# Reading the interface of a minibinder against ribosomal protein uL10

The starting design is a 92-residue helical minibinder that lays its first two helices against large ribosomal subunit protein uL10 from Mycoplasma todarodis. Every structure and outcome here is a prediction model's view, not a laboratory measurement.

Target sequence: MSRTKRGGFMKVKEISEKISQSAGLVVAEYHGLTVTELQELRNLSAEKDVELKVYKNRIFKIAAKENGIEAINTELVGPNIFAFGKSDDISPAKVLAEFAKTHDALKLKAGTYEGKVIGLEEVLQVATLPSLEEALTMLATSMMAPLKYISVGMNTLVEDGLIGTSEAAAPAAEEVKTEEKTEETKEEAK

Starting binder: GDKKKIARKMRKIIRLMRKIARLIKRILRLYKKNKKSLSLSTRKRLIELIFEHLYHNFLFVIYMIEGDLESAIDQAEEMISTAEKIIDILTQ

Predicted structure:
Amino acid sequence: MSRTKRGGFMKVKEISEKISQSAGLVVAEYHGLTVTELQELRNLSAEKDVELKVYKNRIFKIAAKENGIEAINTELVGPNIFAFGKSDDISPAKVLAEFAKTHDALKLKAGTYEGKVIGLEEVLQVATLPSLEEALTMLATSMMAPLKYISVGMNTLVEDGLIGTSEAAAPAAEEVKTEEKTEETKEEAK
Amino acid sequence: GDKKKIARKMRKIIRLMRKIARLIKRILRLYKKNKKSLSLSTRKRLIELIFEHLYHNFLFVIYMIEGDLESAIDQAEEMISTAEKIIDILTQ
Repeated sequence: MSRTKRGGFMKVKEISEKISQSAGLVVAEYHGLTVTELQELRNLSAEKDVELKVYKNRIFKIAAKENGIEAINTELVGPNIFAFGKSDDISPAKVLAEFAKTHDALKLKAGTYEGKVIGLEEVLQVATLPSLEEALTMLATSMMAPLKYISVGMNTLVEDGLIGTSEAAAPAAEEVKTEEKTEETKEEAK
Repeated sequence: GDKKKIARKMRKIIRLMRKIARLIKRILRLYKKNKKSLSLSTRKRLIELIFEHLYHNFLFVIYMIEGDLESAIDQAEEMISTAEKIIDILTQ
């Protein structure tokens, strides 16, 4: 009997907490996606720490007002899926925009970035930004080329008799020691 | 002579690269420790500094290919500077 009233309060609270705990979100129309396609999108999203939720628009609109993103509510027409970025406000846009390139049924509508409601054009621009995790991956691998060219220079100096073989060998030993032992964080994940 | 100066510059470059490698390892470790507490503005600033570092890395490689060791040293020092700024942010 009172399920809809009590369930409505509980659902609004759930959504409000999700919004406040998330760095950002993107709203998209998903009508026309098959169950298999939706599961694929959910899997891709999880890899980027993005959670997908379907909510009734009326209930979401209440939570959006409570969280200061009411401007997004004008886009909430028809069935929507909500992508929440747990770590950043870029990944929801990236995952959904990439998936939409090959799946016309997924149509992005709006989102949030830096705490502000943004429209479709801005969401697509945000999707092109590098994430911090992408930048850190580039940083983690960035020493490969410098070390290769140092090795070439060292070999030339050894051939010219300007340094000894032991001086040339030390950079290679340091390279091996710095490369991988401290990067194994999976031990805790077991 | 010229070849002795080249050898001294190469040894300096090796020392700078070792420091950069240690700083990068420290950055990755600090990120893993602090990633849940980083504000969105902090994340954007870190991204900018990382790409500045990568730009100097690119120039370092170009100068090494050209044999311009003095310019390569300058770029390595800029890589250190950007890495230290990243660490400062992650330890605030």

Binder helices 1 and 2 cradle a largely hydrophobic, helical stretch of the target from Leu132 to Leu157. Near one end, the binder's Leu40, Arg43 and Lys44 meet an acidic patch that includes the target's Asp88, Asp89 and Glu114. At the other, binder Lys3 and Arg11 form salt bridges with target Asp160 and Glu167.

Each trial makes one or more swaps in the incumbent, the best design so far.

## Trial 1: K25N, F51R, N57R

The predicted outcome of K25N, F51R and N57R is a large loss of engagement. Binder Phe51 rests against target Pro130, Ala135 and Met138, whereas arginine only grazes Pro130. Binder Arg57 hydrogen-bonds to the target backbone, and position 25 has no steady partner either way. Putting charges on a nonpolar surface is a plausible cause, though no swap is isolated.

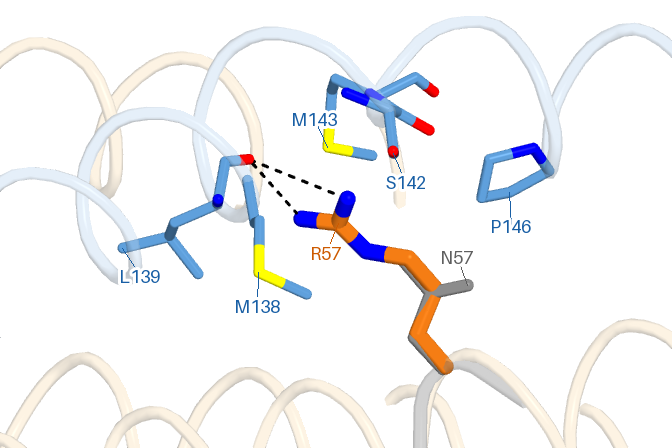
N57R near target Leu139, Ser142 and Met143, with the old binder laid onto the new pose, the old side chain gray, the new orange and target residues blue. The close-ups each come from a single predicted structure, whose polar contacts are dashed; a bond that most other predictions lack is treated as absent in the text.

## Trial 2: R11H

Under R11H, the modelled interface becomes neither stronger nor weaker, so the incumbent stays. Histidine gives up the salt bridge to target Glu167 and finds no replacement, suggesting that this ion pair contributes little.

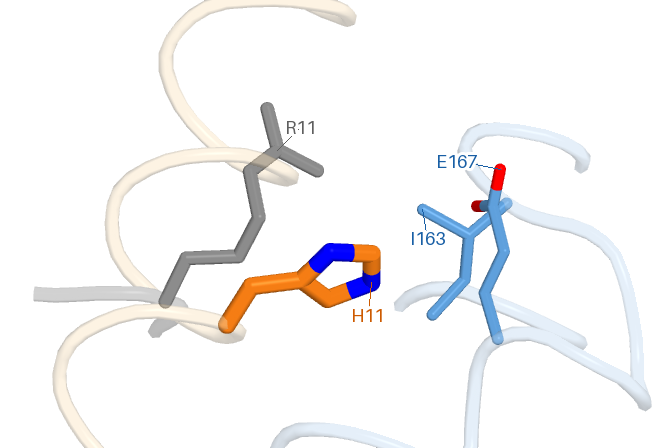
R11H beside target Ile163 and Glu167.

## Trial 3: K3I, I50P, F51Y

By the model's reckoning, the K3I, I50P, F51Y variant binds far more weakly than the incumbent. It cannot be placed reliably, so its contacts are unknown. Proline is a natural suspect: it disrupts helical hydrogen bonding, and the isoleucine it replaces lies against target Ala135, Leu136 and Leu139.

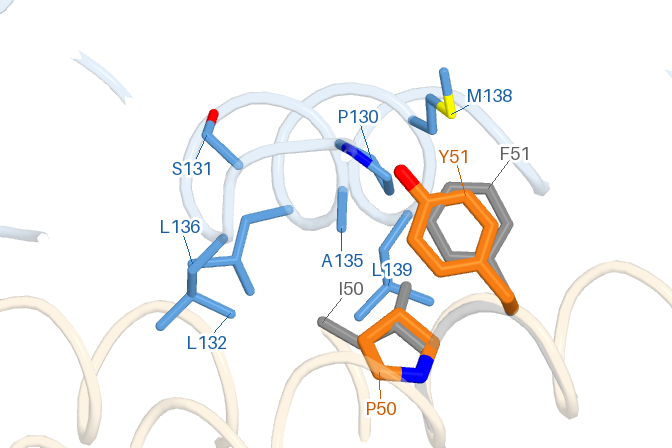
F51Y and I50P laid onto the earlier pose, near target Pro130, Ala135, Met138 and Leu139.

## Trial 4: R18L, Y31W, L54F

Once R18L, Y31W and L54F are made, the binder is expected to grip more loosely than the incumbent. Its Trp31 loses the hydrogen bond that tyrosine makes to target Glu133, and its Phe54 meets target Ser142 instead of Met138. The pose shifts, and a new contact between binder Leu18 and target Ile150 apparently fails to compensate.

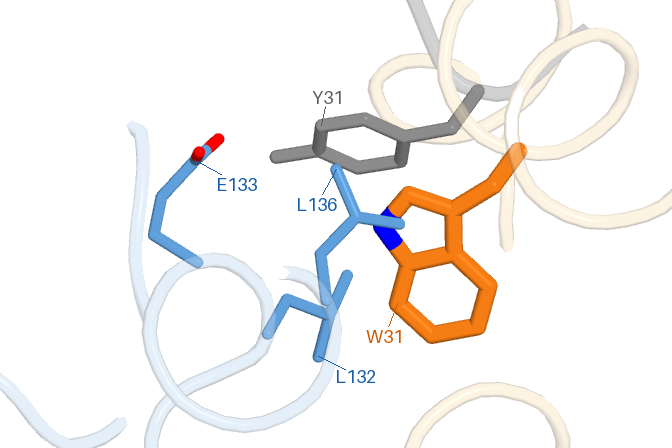
Y31W beside target Leu132, Glu133 and Leu136.

## Trial 5: R11H, I24W, I65L

Together, R11H, I24W and I65L bring a large loss in predicted engagement. No dependable arrangement of the complex emerges. Binder Ile24 normally fits against target Leu139 and Met143, where tryptophan may be too bulky, but this trial cannot separate that swap from I65L.

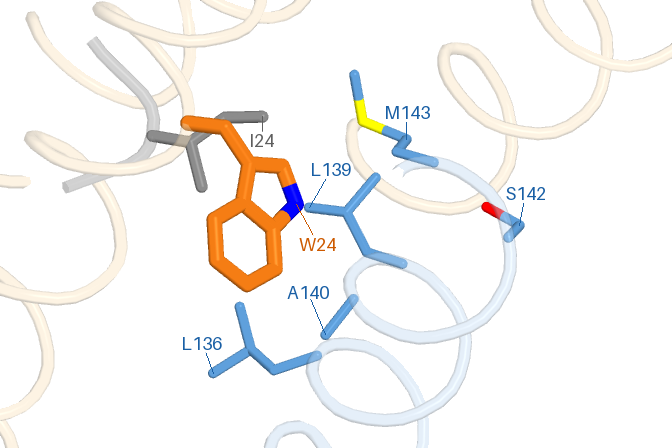
I24W among target Leu136, Leu139 and Met143.

## Trial 6: I20F

With I20F, the computed interface is about as strong as before. Phenylalanine meets target Met143 just as isoleucine does, while binder Met17 loses touch with that residue. The ring seems to fit without adding much, and it is not kept.

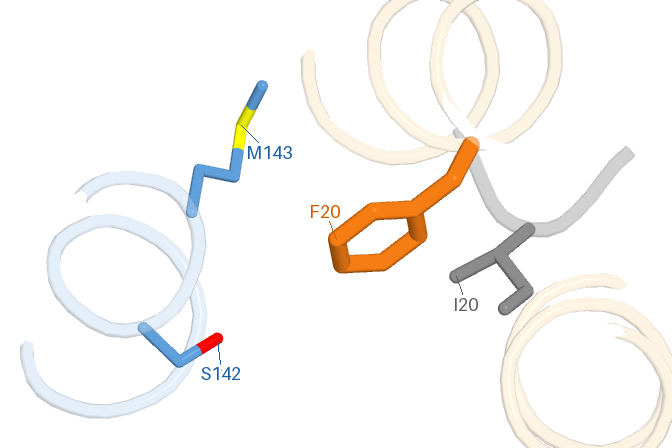
I20F beside target Ser142 and Met143.

## Trial 7: I65L

The model rates the I65L variant about as good a binder as the incumbent, which stays. Either isomer leans on target Tyr149. Since R11H and I65L are each tolerated alone, I24W becomes the likeliest cause of the loss in trial 5.

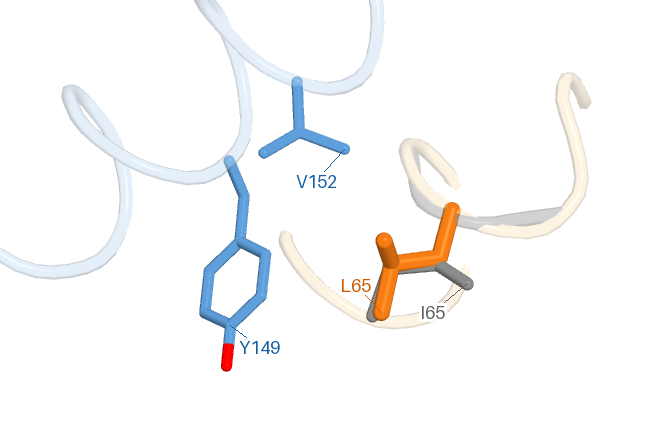
I65L near target Tyr149 and Val152, with the old binder laid onto the new pose.

## Trial 8: M64N

After M64N, the binder is predicted to hold on about as tightly as the incumbent. The shorter, polar asparagine gives up methionine's contacts with target Tyr149 and Ile150, so these appear dispensable. The swap is not carried forward.

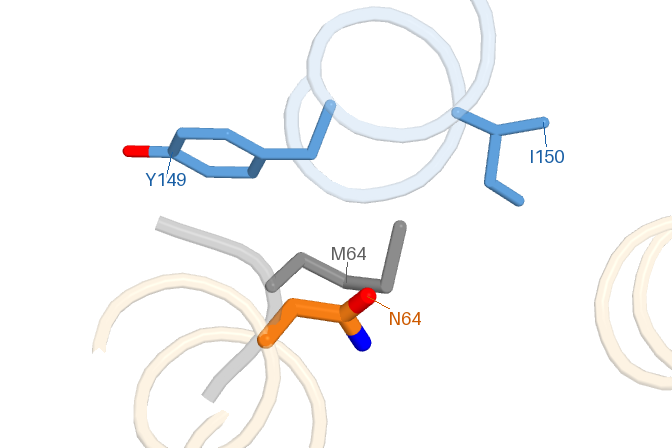
M64N beside target Tyr149 and Ile150.

## Trial 9: L54A

The computed result of L54A is a loss of engagement. Leucine sits against target Met138, which alanine scarcely reaches. The pose shifts and distant salt bridges break, suggesting that contact with Met138 helps seat the whole binder. Phenylalanine also loses that contact in trial 4.

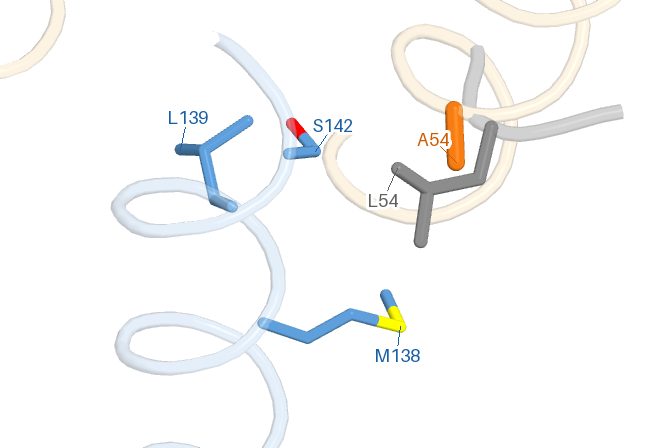
L54A near target Met138, Leu139 and Ser142.

## Trial 10: R11L, M17F, I89T

Under R11L, M17F and I89T, the predicted interface becomes stronger, and all three swaps enter the incumbent. Binder Leu11 trades a salt bridge for close contact with target Ile163 and Glu167. Binder Phe17 keeps methionine's partners, target Met143 and Ile150, and adds Pro146. Position 89, in binder helix 3, has no steady target contact before or after. Better hydrophobic coverage is a reasonable explanation, but no single swap can claim the credit.

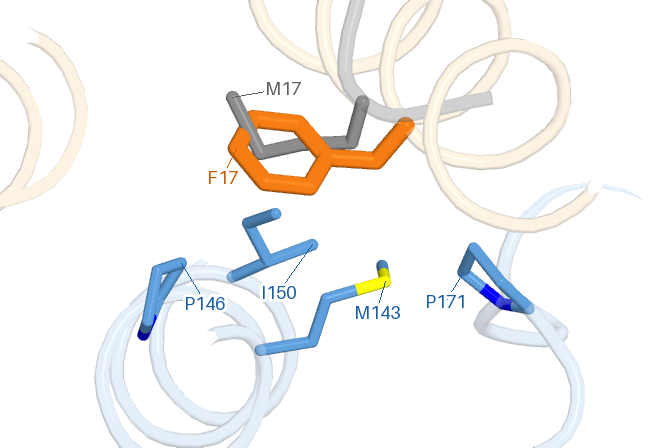
M17F among target Met143, Pro146 and Ile150.

## Trial 11: L11V, K25Y, R43Y

The model judges the L11V, K25Y, R43Y variant a weaker binder than the new incumbent. Its shorter Val11 loses target Ile163 and Glu167, and its Tyr25 finds no steady partner. Binder Tyr43 gains backbone hydrogen bonds but forfeits arginine's salt bridges to target Asp88 and Glu133. The pose shifts, taking binder Leu40 off the acidic loop, so Arg43 may help anchor this end.

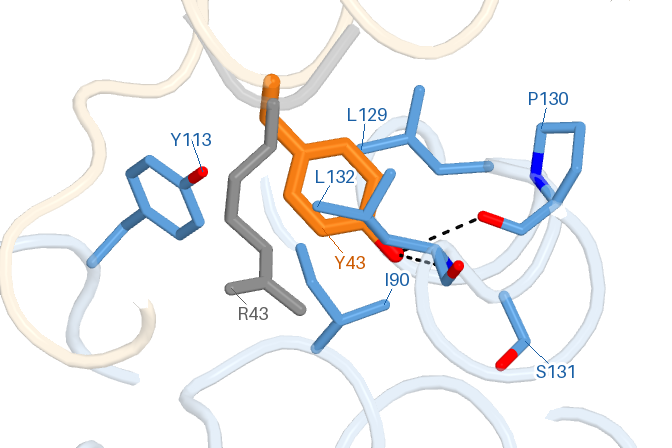
R43Y near target Ile90, Leu129, Pro130 and Leu132, with the old binder laid onto the new pose.

## Trial 12: A21G

With A21G in place, the expected grip roughly matches the incumbent's. Alanine only brushes target Met143 and Pro171, and glycine still brushes Met143. The methyl group seems to matter little, and the incumbent stands.

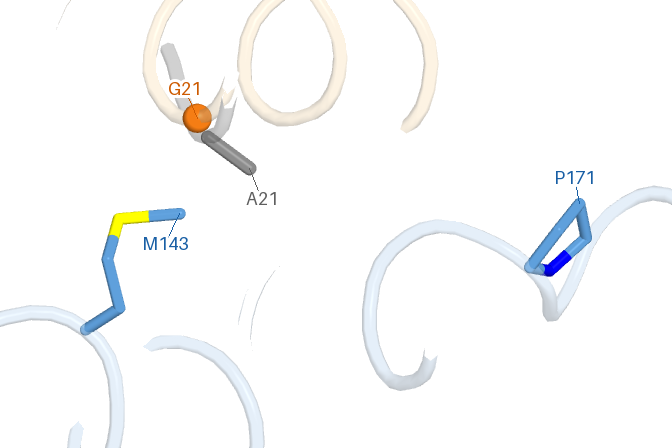
A21G near target Met143 and Pro171.

## Trial 13: F17Y, R18Q, L38A

For predicted engagement, F17Y, R18Q and L38A amount to a loss. Binder Tyr17 keeps the ring's contacts and adds target Leu147, while binder position 38 stays marginal. Glutamine loses arginine's hydrogen bond to the backbone of target Ala169 and its contact with Pro171, and the pose shifts. Those losses, or a hydroxyl in nonpolar surroundings, could be responsible.

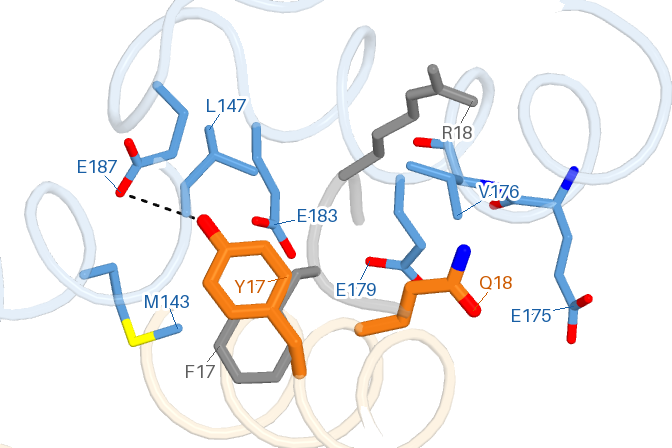
F17Y and R18Q with target residues including Met143, Leu147, Glu175 and Val176.

## Trial 14: L40N

Under L40N, the modelled interface becomes far stronger, and this variant takes over as incumbent. Leucine lies against target Ala23, Asp88 and Asp89, but its side chain cannot hydrogen-bond. Asparagine, of similar size, stays against Ala23 and Asp88 and bonds to both the side chain and backbone of Asp89. The gain probably comes from giving this acidic loop a polar partner.

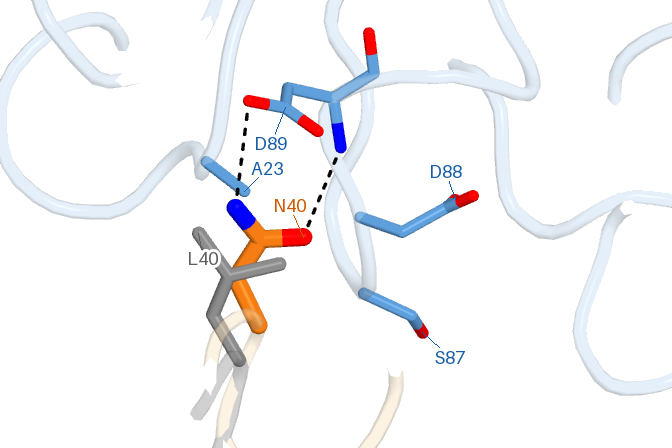
L40N beside target Ala23, Ser87, Asp88 and Asp89.

## Trial 15: I14A

By the model's estimate, the I14A variant binds about as well as the incumbent, which is retained. Isoleucine contacts target Ile150, Met154 and Ala168, whereas alanine only skims Met154 and Pro171. The contacts do not explain why this costs so little.

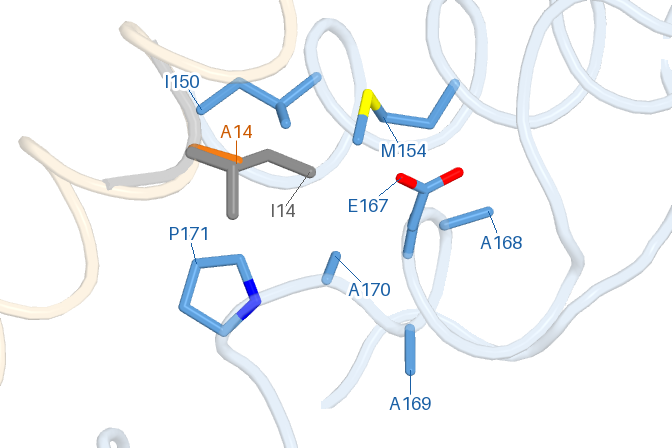
I14A near target Ile150, Met154, Ala168 and Pro171.

## Trial 16: K3N, A7D, K44R

Once K3N, A7D and K44R are made, the predicted grip loosens. Binder Arg44 preserves lysine's salt bridges to target Asp89 and Glu114, which points suspicion toward helix 1. There, binder Asn3 loses the bridge to target Asp160, and binder Asp7 replaces alanine's contact with target Leu157 with a charge that has no target partner.

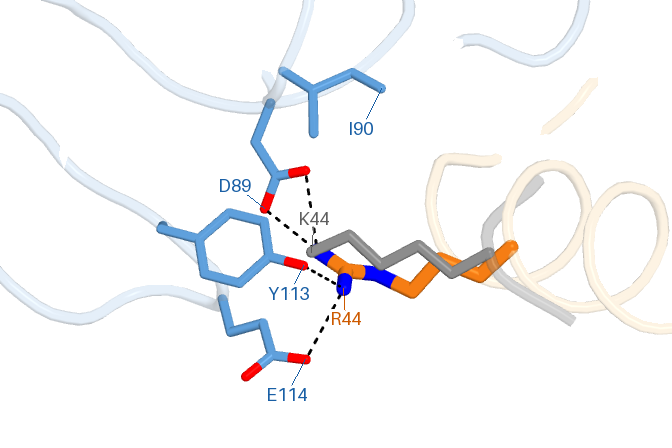
K44R beside target Asp89, Tyr113 and Glu114.

## Trial 17: I6W, L54E, M64I

The net outcome of I6W, L54E and M64I is no real change in predicted engagement, and none is kept. Binder Trp6 spreads across target Gly153, Thr156 and Leu157, while binder Ile64 retains target Tyr149 but not Ile150. Despite its charge, binder Glu54 still reaches target Met138 and adds a hydrogen bond to Ser142. Reach may be what counts here, although gains and losses could also be cancelling.

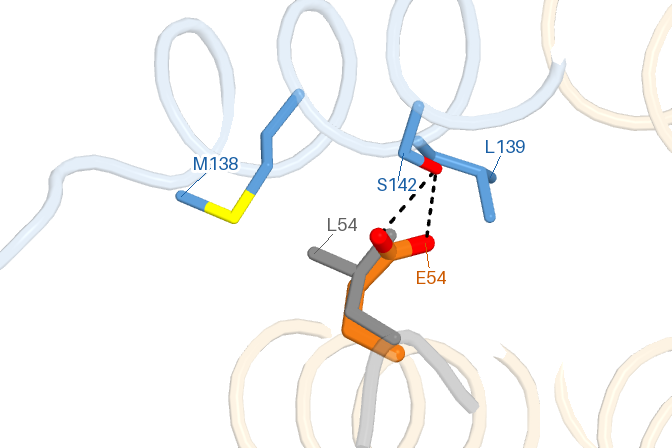
L54E beside target Met138, Leu139 and Ser142.

## The final design: R11L, M17F, L40N, I89T

The best design comes from trial 14 and includes the swaps of trial 10. It is predicted to bind far better than the start, with a confidently modelled interface.

Final binder: GDKKKIARKMLKIIRLFRKIARLIKRILRLYKKNKKSLSNSTRKRLIELIFEHLYHNFLFVIYMIEGDLESAIDQAEEMISTAEKIIDTLTQ

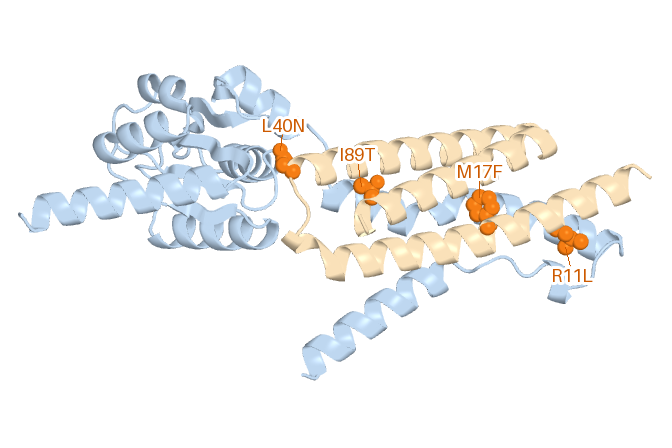
The final complex, with the target pale blue, the binder pale orange and the side chains of R11L, M17F, L40N and I89T as orange spheres.

## What this target wants

The predictions favor a hydrophobic face on two unbroken helices, wrapped around the target's Leu132 to Leu157. They support keeping binder Ile24, Ile50 and Phe51, and a side chain at 54 that reaches target Met138. Binder Leu11 and Phe17 are favored as part of a group.

At the target's acidic loop, they favor polar partners, most clearly asparagine at binder position 40, alongside positive charges at 43 and 44. Binder Lys3, Arg18, Tyr31 and Asn57 supply polar contacts that may be worth preserving, while positions 14, 20, 21, 64 and 65 tolerate the single swaps tried.

The predictions argue against alanine at binder position 54 and, by inference, tryptophan at 24. With less certainty, because these swaps come in groups, they also discourage proline at 50, arginine at 51 or 57, tyrosine at 43 and aspartate at 7.